Binding a loop-rich surface of PduH with a helical minibinder

The site on the PduH protein from Rubrobacteraceae posed a problem of mixed chemistry. Much of it lay in loops, where aliphatic side chains and prolines sat among peptide groups and a few charges. A partner covering such a surface must make up for the water it strips from any polar group.

Target sequence: MPAAGRRNVTPDEPERPAIHVALGNEADERLYGRVAVGAEEEGIPCRLVPEEGSDAVALAFSAAGSSRLGVGVGVASGRVAVHERHMPAGRPVVATEAGDRAEDACRQAGSNAARLVIGVPLWLLQER

Starting binder sequence: MKTAEEKIEEVLEKVRTASSEEFKKTVKNATIAMAYLLEELPPKKQIEYEEKYVEVFEEKKKEQ

Modelled complex:
């Protein structure tokens, strides 16, 4: 069981805005860590949110909807998706079938999610 | 009827002409549009236009 955050403050303290990340089937905190590294390298924090499922796109969409930054990442069943709350649910900004490159795909997704928040071009050329 | 390349050029022009107040939002929208439009092109053209988009962005960023 992962260590909970050590925020023993009042329940009224607002959560910091962050990219939300949802992990589903065949995804774990190791892959969350890679997403977070990618986003933090661009200067944007991530937060793991409780979700379940096997559809990375659906997870990313739900994560984007709960994020005050409006951007979410979903990881499940060998796929990684970046979503934005104004996109139609079935049309993520980016989706990658990662296969055995899941860690690299997650880092790139974190970077792209952060870049979407910042308003700069995404990394599209290198990980087709 | 517009081609993917014509649509891409329209997206690039929106970035070139964005006001400073709308620049961040304009780039966010352009990035999403480019992600979909590039898929309609052959791989060599995808690379070409992605590089062109970065150049347009960087040039406009200098003006901010």
């Amino acid at each position: 069981m992962p260590a909970a955050g050590r925020r023993n403050v009042t329940p009224d303290e607002p959560e910091r805005p962050a990219i939300h990340v949802a992990l589903g089937n065949e995804a774990d905190e190791r892959l969350y860590g890679r997403v977070a590294v990618g986003a933090e390298e661009e200067g944007i924090p991530c937060r793991l949110v409780p979700e379940e499922g096997s559809d990375a796109v659906a997870l990313a969409f739900s994560a984007a909807g709960s994020s005050r930054l409006g951007v979410g990442v979903g990881v499940a069943s060998g796929r990684v998706a970046v979503h934005e709350r104004h996109m139609p649910a079935g049309r993520p900004v980016v989706a990658t079938e990662a296969g055995d490159r899941a860690e690299d795909a997650c880092r790139q997704a974190g970077s792209n999610a952060a870049r979407l928040v910042i308003g700069v071009p995404l990394w599209l050329l290198q990980e087709r | 009827m517009k081609t993917a390349e014509e649509k891409i050029e329209e997206v690039l022009e929106k970035v070139r002409t964005a006001s400073s107040e709308e620049f961040k939002k304009t780039v966010k929208n352009a990035t999403i549009a480019m992600a979909y439009l590039l898929e309609e092109l052959p791989p060599k053209k995808q690379i070409e236009y992605e590089e062109k988009y970065v150049e347009v962005f960087e040039e406009k960023k200098k003006e901010q």

All structures and shifts in binding described here were computed, and none was measured. A script chose the changes to the 64-residue binder, and each mutant was built from and compared with the best design so far, called the reference.

1. Binder Glu50 was changed to Tyr and Val56 to Ala, both in helix 3. The starting design had no reliably modelled position on the target, so neither old residue had assignable contacts. The predicted affinity improved, and this mutant became the reference. Tyr50 hydrogen-bonded to the backbone of target Leu122 and lay against target Leu124 and Leu125, while Ala56 made no lasting contact. Tyrosine probably suited this loop by offering both a ring and a hydroxyl, although the changes were not separated.

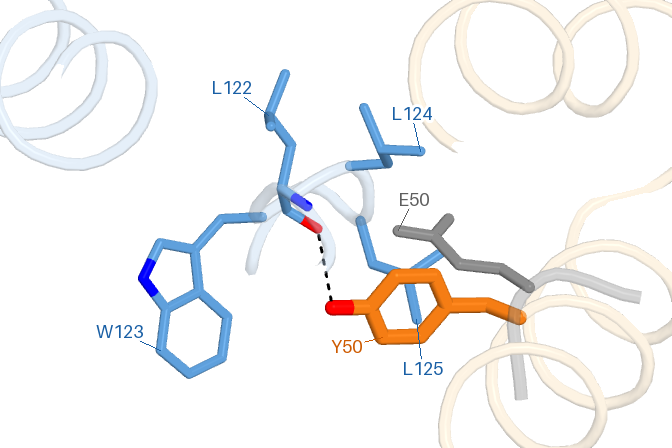
Glu50 to Tyr beside target Leu122, Trp123, Leu124 and Leu125, with the old side chain gray, the new one orange and target residues blue. Each close-up shows one of several predicted models, with close polar atoms joined by dashes; only those that persist from model to model count as bonds in the text.

2. In binder helix 2, Lys28 was changed to Arg and Thr31 to Asn. The lysine had formed a salt bridge with target Glu84 and touched target Leu116; the threonine had rested on target Leu122 and hydrogen-bonded to its backbone. The pair was predicted to favor binding strongly and was carried forward. Arg28 kept the lysine's partners, while Asn31 bonded to the backbone of both target Val120 and Leu122 and met target Pro121. Binder Ile47 gained target Leu125, and binder Ala35 lost target Leu124. An amide can donate and accept hydrogen bonds through separate atoms, which plausibly helped it span the loop.

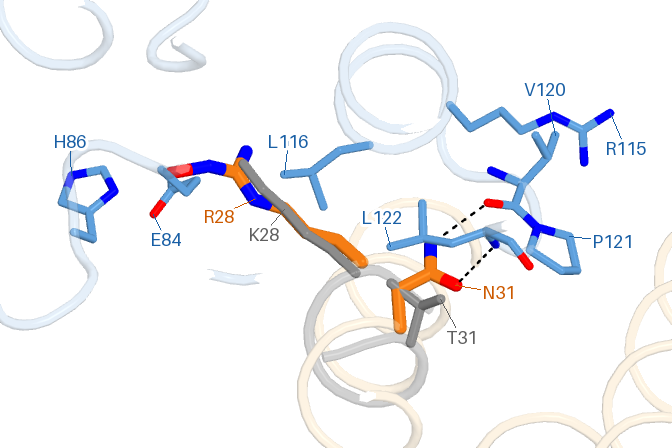
Thr31 to Asn and Lys28 to Arg, with target Glu84, Leu116 and Val120 through Leu122.

3. Binder Leu38, which touched target Leu124, was changed to Ala, and Tyr50, bonded to target Leu122, to Phe. If tested, this mutant was expected to finish far behind the reference. Ala38 had no persistent contact, and Phe50 lay among the target leucines without the hydrogen bond. The missing hydroxyl, the smaller nonpolar surface at position 38, or both could have been responsible.

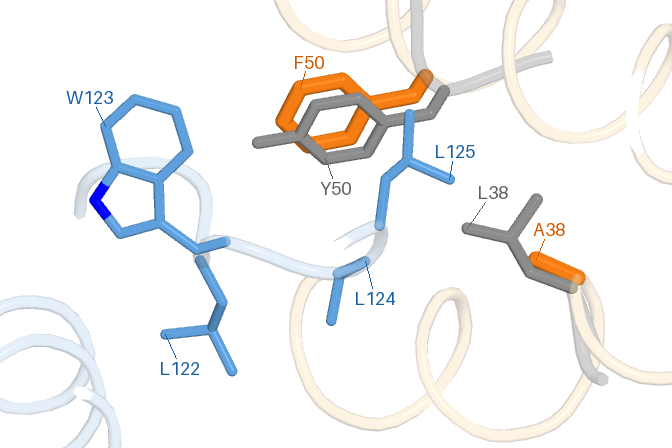
Tyr50 to Phe and Leu38 to Ala, with target Leu122 through Leu125.

4. Binder Lys24 was changed to Tyr and Leu38 to Trp, replacing helix 2 residues that touched target Ile118 and Leu124, respectively. The binder was expected to bind much less tightly. It could no longer be placed with confidence, so crowding by the two large rings was only a conjecture.

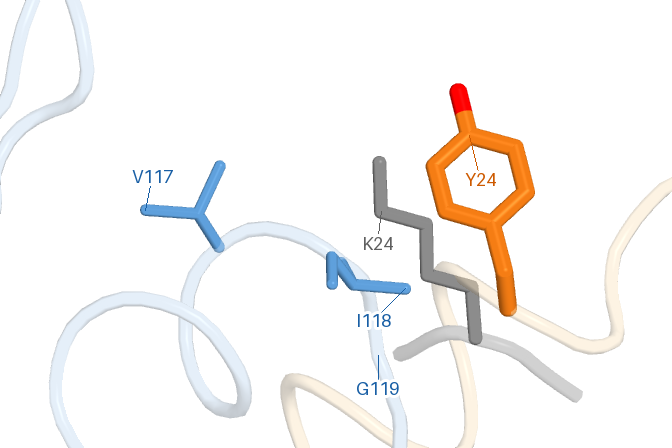
Lys24 to Tyr, with target Val117, Ile118 and Gly119.

5. Binder Arg28, paired with target Glu84, was changed back to Lys, and Tyr50, on the target's leucine-rich loop, to Trp. The modelled interface became weaker. Trp50 retained the backbone bond to target Leu122 and covered target Trp123 through Leu125, but Lys28 only grazed target Leu116 and Gly119. Looser contact at position 28 may have mattered, though lysine had formed the salt bridge earlier, so the bulkier indole may also have disturbed the fit.

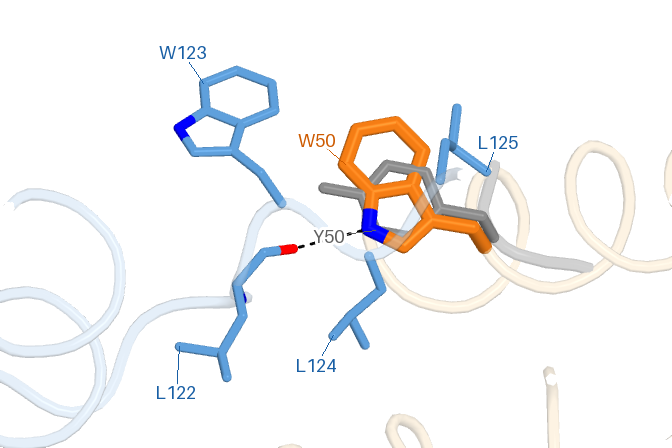
Tyr50 to Trp, with target Leu122 through Leu125.

6. Binder Asn31 was changed to Asp and Phe57 to Ile. The amide had bridged the backbone of target Val120 and Leu122, and the helix 3 ring had covered target Val120 and Pro121. The predicted affinity was severely compromised, and no dependable complex emerged. Aspartate lacks asparagine's side-chain donor and is costly to bury, a likely liability here, but the loss of the ring could also have contributed.

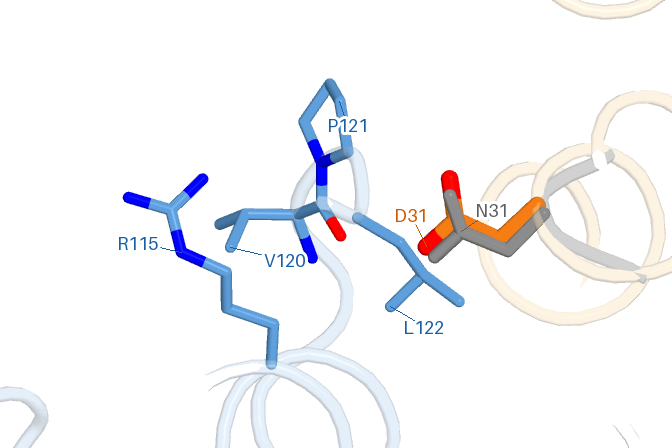
Asn31 to Asp, laid onto the earlier design's pose, with target Arg115 and Val120 through Leu122.

7. Binder Arg28 was changed to His, Leu38 to Ile and Tyr53 to Trp. On the target, the arginine had engaged Glu84 and Leu116, the leucine Leu124, and the helix 3 tyrosine Pro121. Together the changes favored predicted binding, and this mutant became the reference. His28 kept both neighbors without a salt bridge, Ile38 only brushed its partner, and Trp53 stayed on the proline. Binder Val27 lost target Val120. A broader aromatic face may have suited the proline ring, but the contacts alone did not explain the gain.

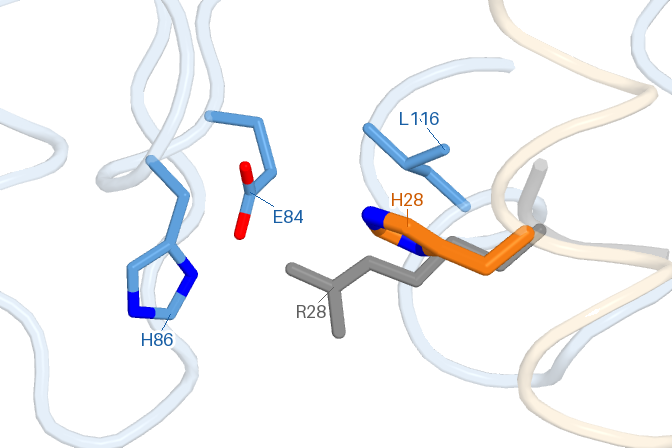
Arg28 to His, with target Glu84, His86 and Leu116.

8. In binder helix 2, Asn31 was changed to Phe, Met34 to Leu and Tyr36 to Val. Asn31 had bonded to the target loop, Met34 had skimmed target Leu124, and Tyr36 had lain on target Pro92 and Val93, bonding to the proline's backbone. Far looser binding was expected, and the binder found no credible placement. Neither phenylalanine nor valine could replace the side-chain hydrogen bonds, which offered a possible reason.

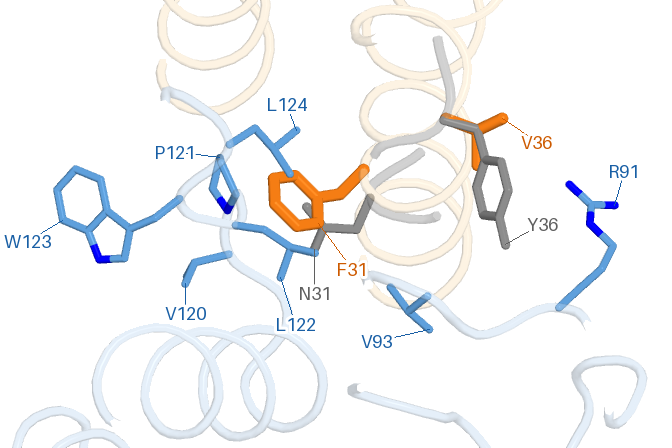
Asn31 to Phe and Tyr36 to Val, laid onto the earlier design's pose, with target Arg91, Val93 and Val120 through Leu124.

9. Binder Asn31, bonded to target Val120 and Leu122, was changed to Ser, and Glu48, a helix 3 residue without a regular target partner, to Lys. The computed interface weakened. Ser31 touched target Leu122 but made neither backbone bond, Lys48 remained unengaged, and binder Val27 regained target Val120. Serine was probably too short to bridge the loop, although an effect of the charge reversal could not be excluded.

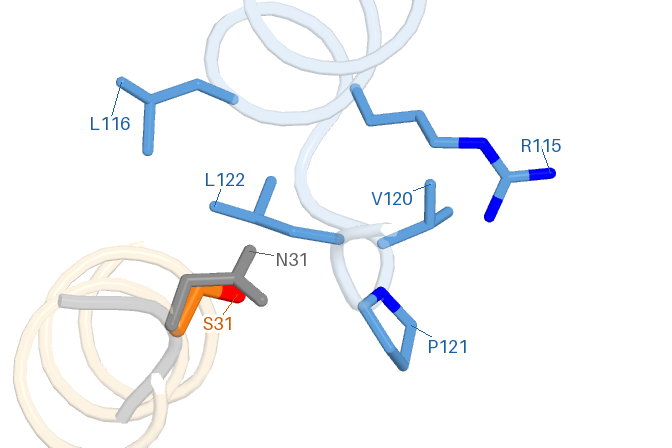
Asn31 to Ser, with target Arg115, Leu116 and Val120 through Leu122.

10. Binder Ile32 was changed to Trp, Tyr50 to Ile and Phe57 to Met. Ile32, in helix 2, had sat against target Met87 and Val93, while the two rings had lined the target loop from Val120 to Leu125. The predicted interface became much weaker. The binder took up a different position, with Trp32 on target Pro17 and Leu69 and neither Ile50 nor Met57 in sustained contact. Added bulk on one helix and lost rings on the other presumably undid the original fit.

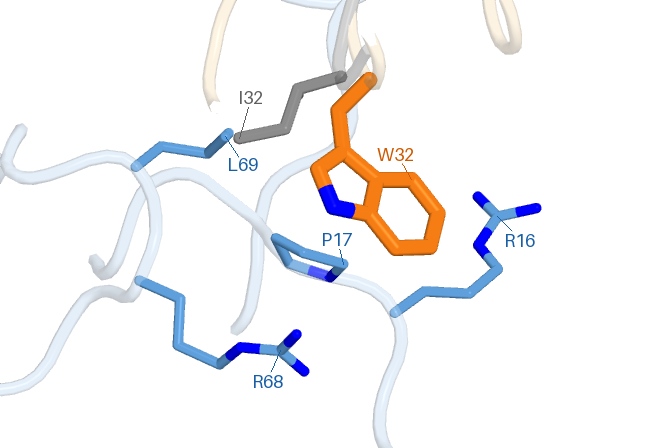
Ile32 to Trp, with the old binder laid onto the new pose near target Arg16, Pro17, Arg68 and Leu69.

11. Binder Val27, which met target Gly119 from helix 2, was changed to Ala, and Met34, at the fringe of target Leu124, to Phe. The predicted affinity fell sharply. Ala27 still met the glycine, but Phe34 found no stable partner. Binder His28 gained hydrogen bonds to target Glu84 and the Leu116 backbone, whereas binder Tyr36 lost target Pro92 and binder Ala35 lost target Val93. This suggested an unfavorable shift of helix 2.

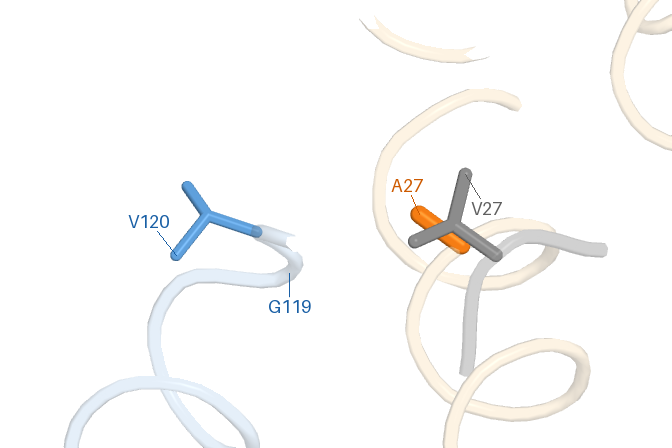
Val27 to Ala, with target Gly119 and Val120.

12. Binder Lys24 was changed to Arg, Ala35 to Tyr and Ile38 to Arg. Ala35 had rested on target Val93; the lysine had lightly touched target Val117 and Ile118, and the isoleucine target Leu124. The set strongly disfavored modelled binding. Arg24 and Tyr35 bonded to the backbone of target Val117 and Ala95, respectively, and the new ring met target Val93, Val94 and Leu124, while Arg38 stayed marginal. However, binder His28 lost its packing against target Leu116, as did binder Tyr36 against target Pro92 and Val93. The larger residue at position 35 may have propped the helix away.

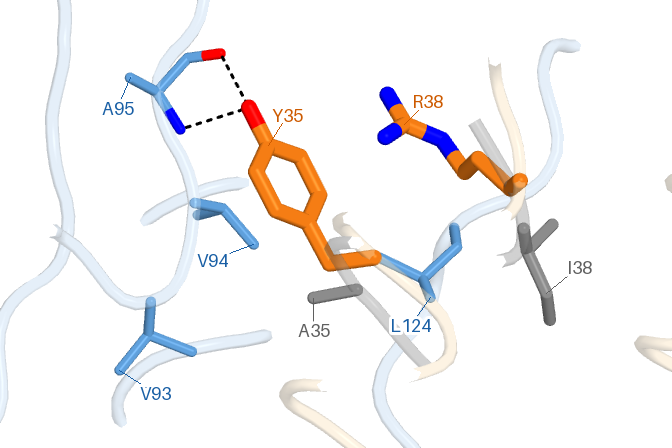
Ala35 to Tyr and Ile38 to Arg, with target Val93, Val94, Ala95 and Leu124.

13. Binder Val27, on target Gly119, was changed to Leu, and Phe57, on target Val120 and Pro121, to Ile. In a test, this mutant would be predicted to trail the reference by a wide margin. Leu27 kept the glycine, but Ile57 reached only the proline, which binder Asn31 no longer touched. The branched chain apparently covered the loop less well than the ring, and gains elsewhere, including binder Ile32 on target Leu116, seemed not to compensate. Leu27 may have shared the responsibility.

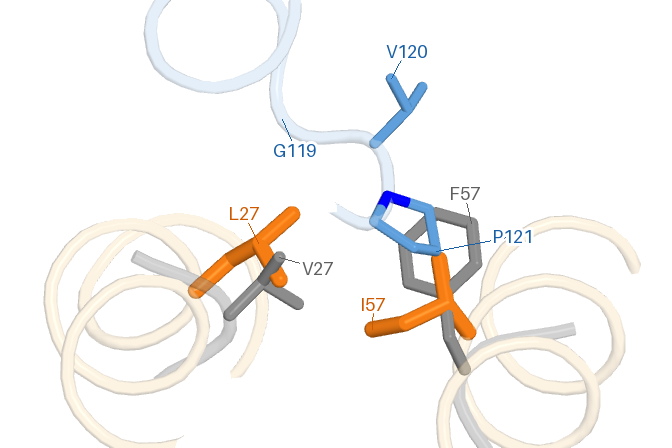
Phe57 to Ile and Val27 to Leu, with target Gly119, Val120 and Pro121.

14. Binder Tyr36 was changed to His, Gln46 to Asn and Ile47 to Glu. Tyr36 had held target Pro92 and Val93; in helix 3, Ile47 had leaned on target Leu125, which Gln46 scarcely reached. The binder was expected to bind about as tightly, and the reference was retained. His36 hydrogen-bonded to target Arg91 and the backbone of target Pro92 and Val93. Asn46 and Glu47 both met target Leu125, and binder Ile38 settled against target Leu124. New polar contacts may have balanced the lost nonpolar ones.

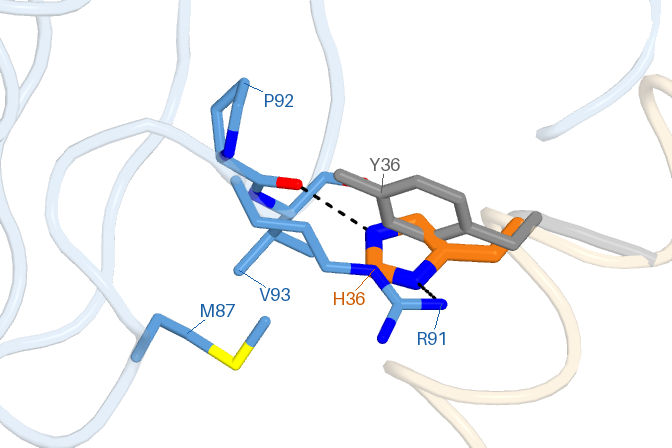
Tyr36 to His, with target Met87, Arg91, Pro92 and Val93.

15. Binder Val27 was changed to Thr, Gln46 to Tyr and Val54 to Trp. Their respective target partners had been Gly119, Leu125 (faintly) and Pro121. The computed interface became far weaker. Thr27 added a backbone bond to the glycine, Tyr46 lay on the leucine, and Trp54 extended from the proline to target Trp123. Meanwhile binder Tyr36 left target Pro92 for Met87 and Arg91, and binder Ile32 lost target Val93. Extra bulk on helix 3 may have tilted helix 2 out of place.

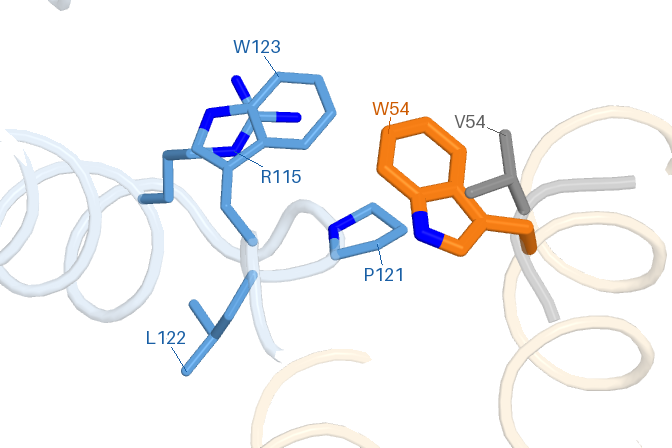
Val54 to Trp, with target Arg115 and Pro121 through Trp123.

16. Binder Tyr50, bonded to target Leu122 among the loop leucines, was changed to Lys, and Phe57, over target Val120 and Pro121, to Leu. The predicted affinity was greatly reduced, and no trustworthy arrangement remained. Removing both rings while bringing a charge to a nonpolar patch was the probable cause.

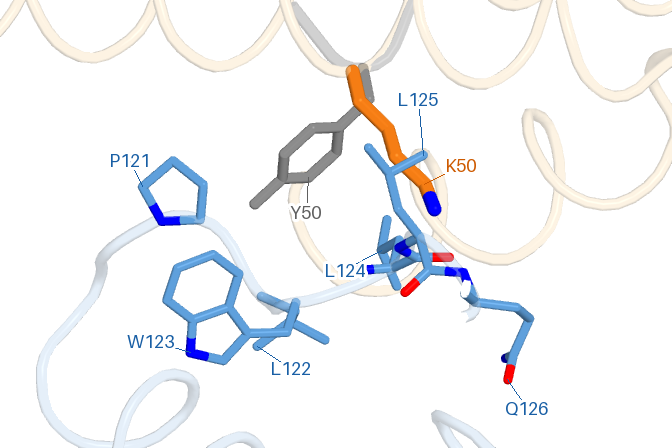
Tyr50 to Lys, laid onto the earlier design's pose, with target Pro121 through Gln126.

The best design overall was mutant 7, predicted to bind far better than the start. It carried Lys28 to His, Thr31 to Asn, Leu38 to Ile, Glu50 to Tyr, Tyr53 to Trp and Val56 to Ala.

Final binder sequence: MKTAEEKIEEVLEKVRTASSEEFKKTVHNANIAMAYLIEELPPKKQIEYYEKWVEAFEEKKKEQ

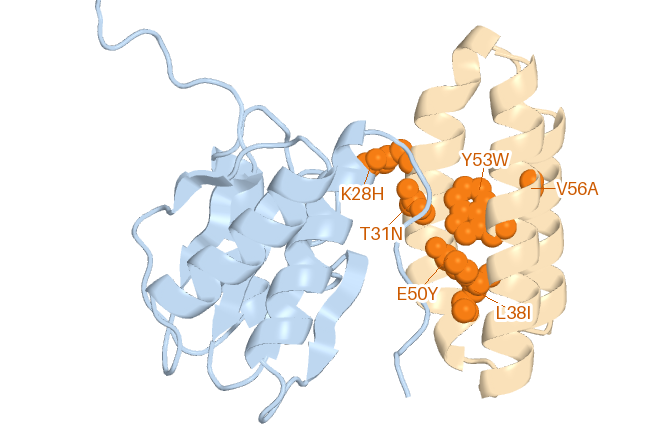
The final complex, with the target pale blue, the binder pale orange and side chains that differ from the start as orange spheres.

The predictions favored a binder that hydrogen-bonded to the backbone of the target loop from Val120 to Leu125 while covering its nonpolar side chains. A neutral amide at binder position 31 and a tyrosine at 50 supplied the bonds. Binder Trp53, Val54 and Phe57 surrounded target Pro121, and binder Ile47 met target Leu125. Along helix 2, the favored side chains were fairly compact: valine at 27 on target Gly119, histidine at 28 on target Glu84 and Leu116 with no salt bridge required, and isoleucine at 32 and alanine at 35 on target Val93. Binder position 36 suited a hydrogen-bonding ring, tyrosine or histidine, directed at the backbone of target Pro92.

The predictions disfavored mutants that replaced binder Asn31, Tyr50, Phe57 or Val27, or put large rings at 32, 35 or 54, and added hydrogen bonds did not rescue mutants that lost established packing elsewhere. Because every mutant combined changes, each of these preferences remained an inference.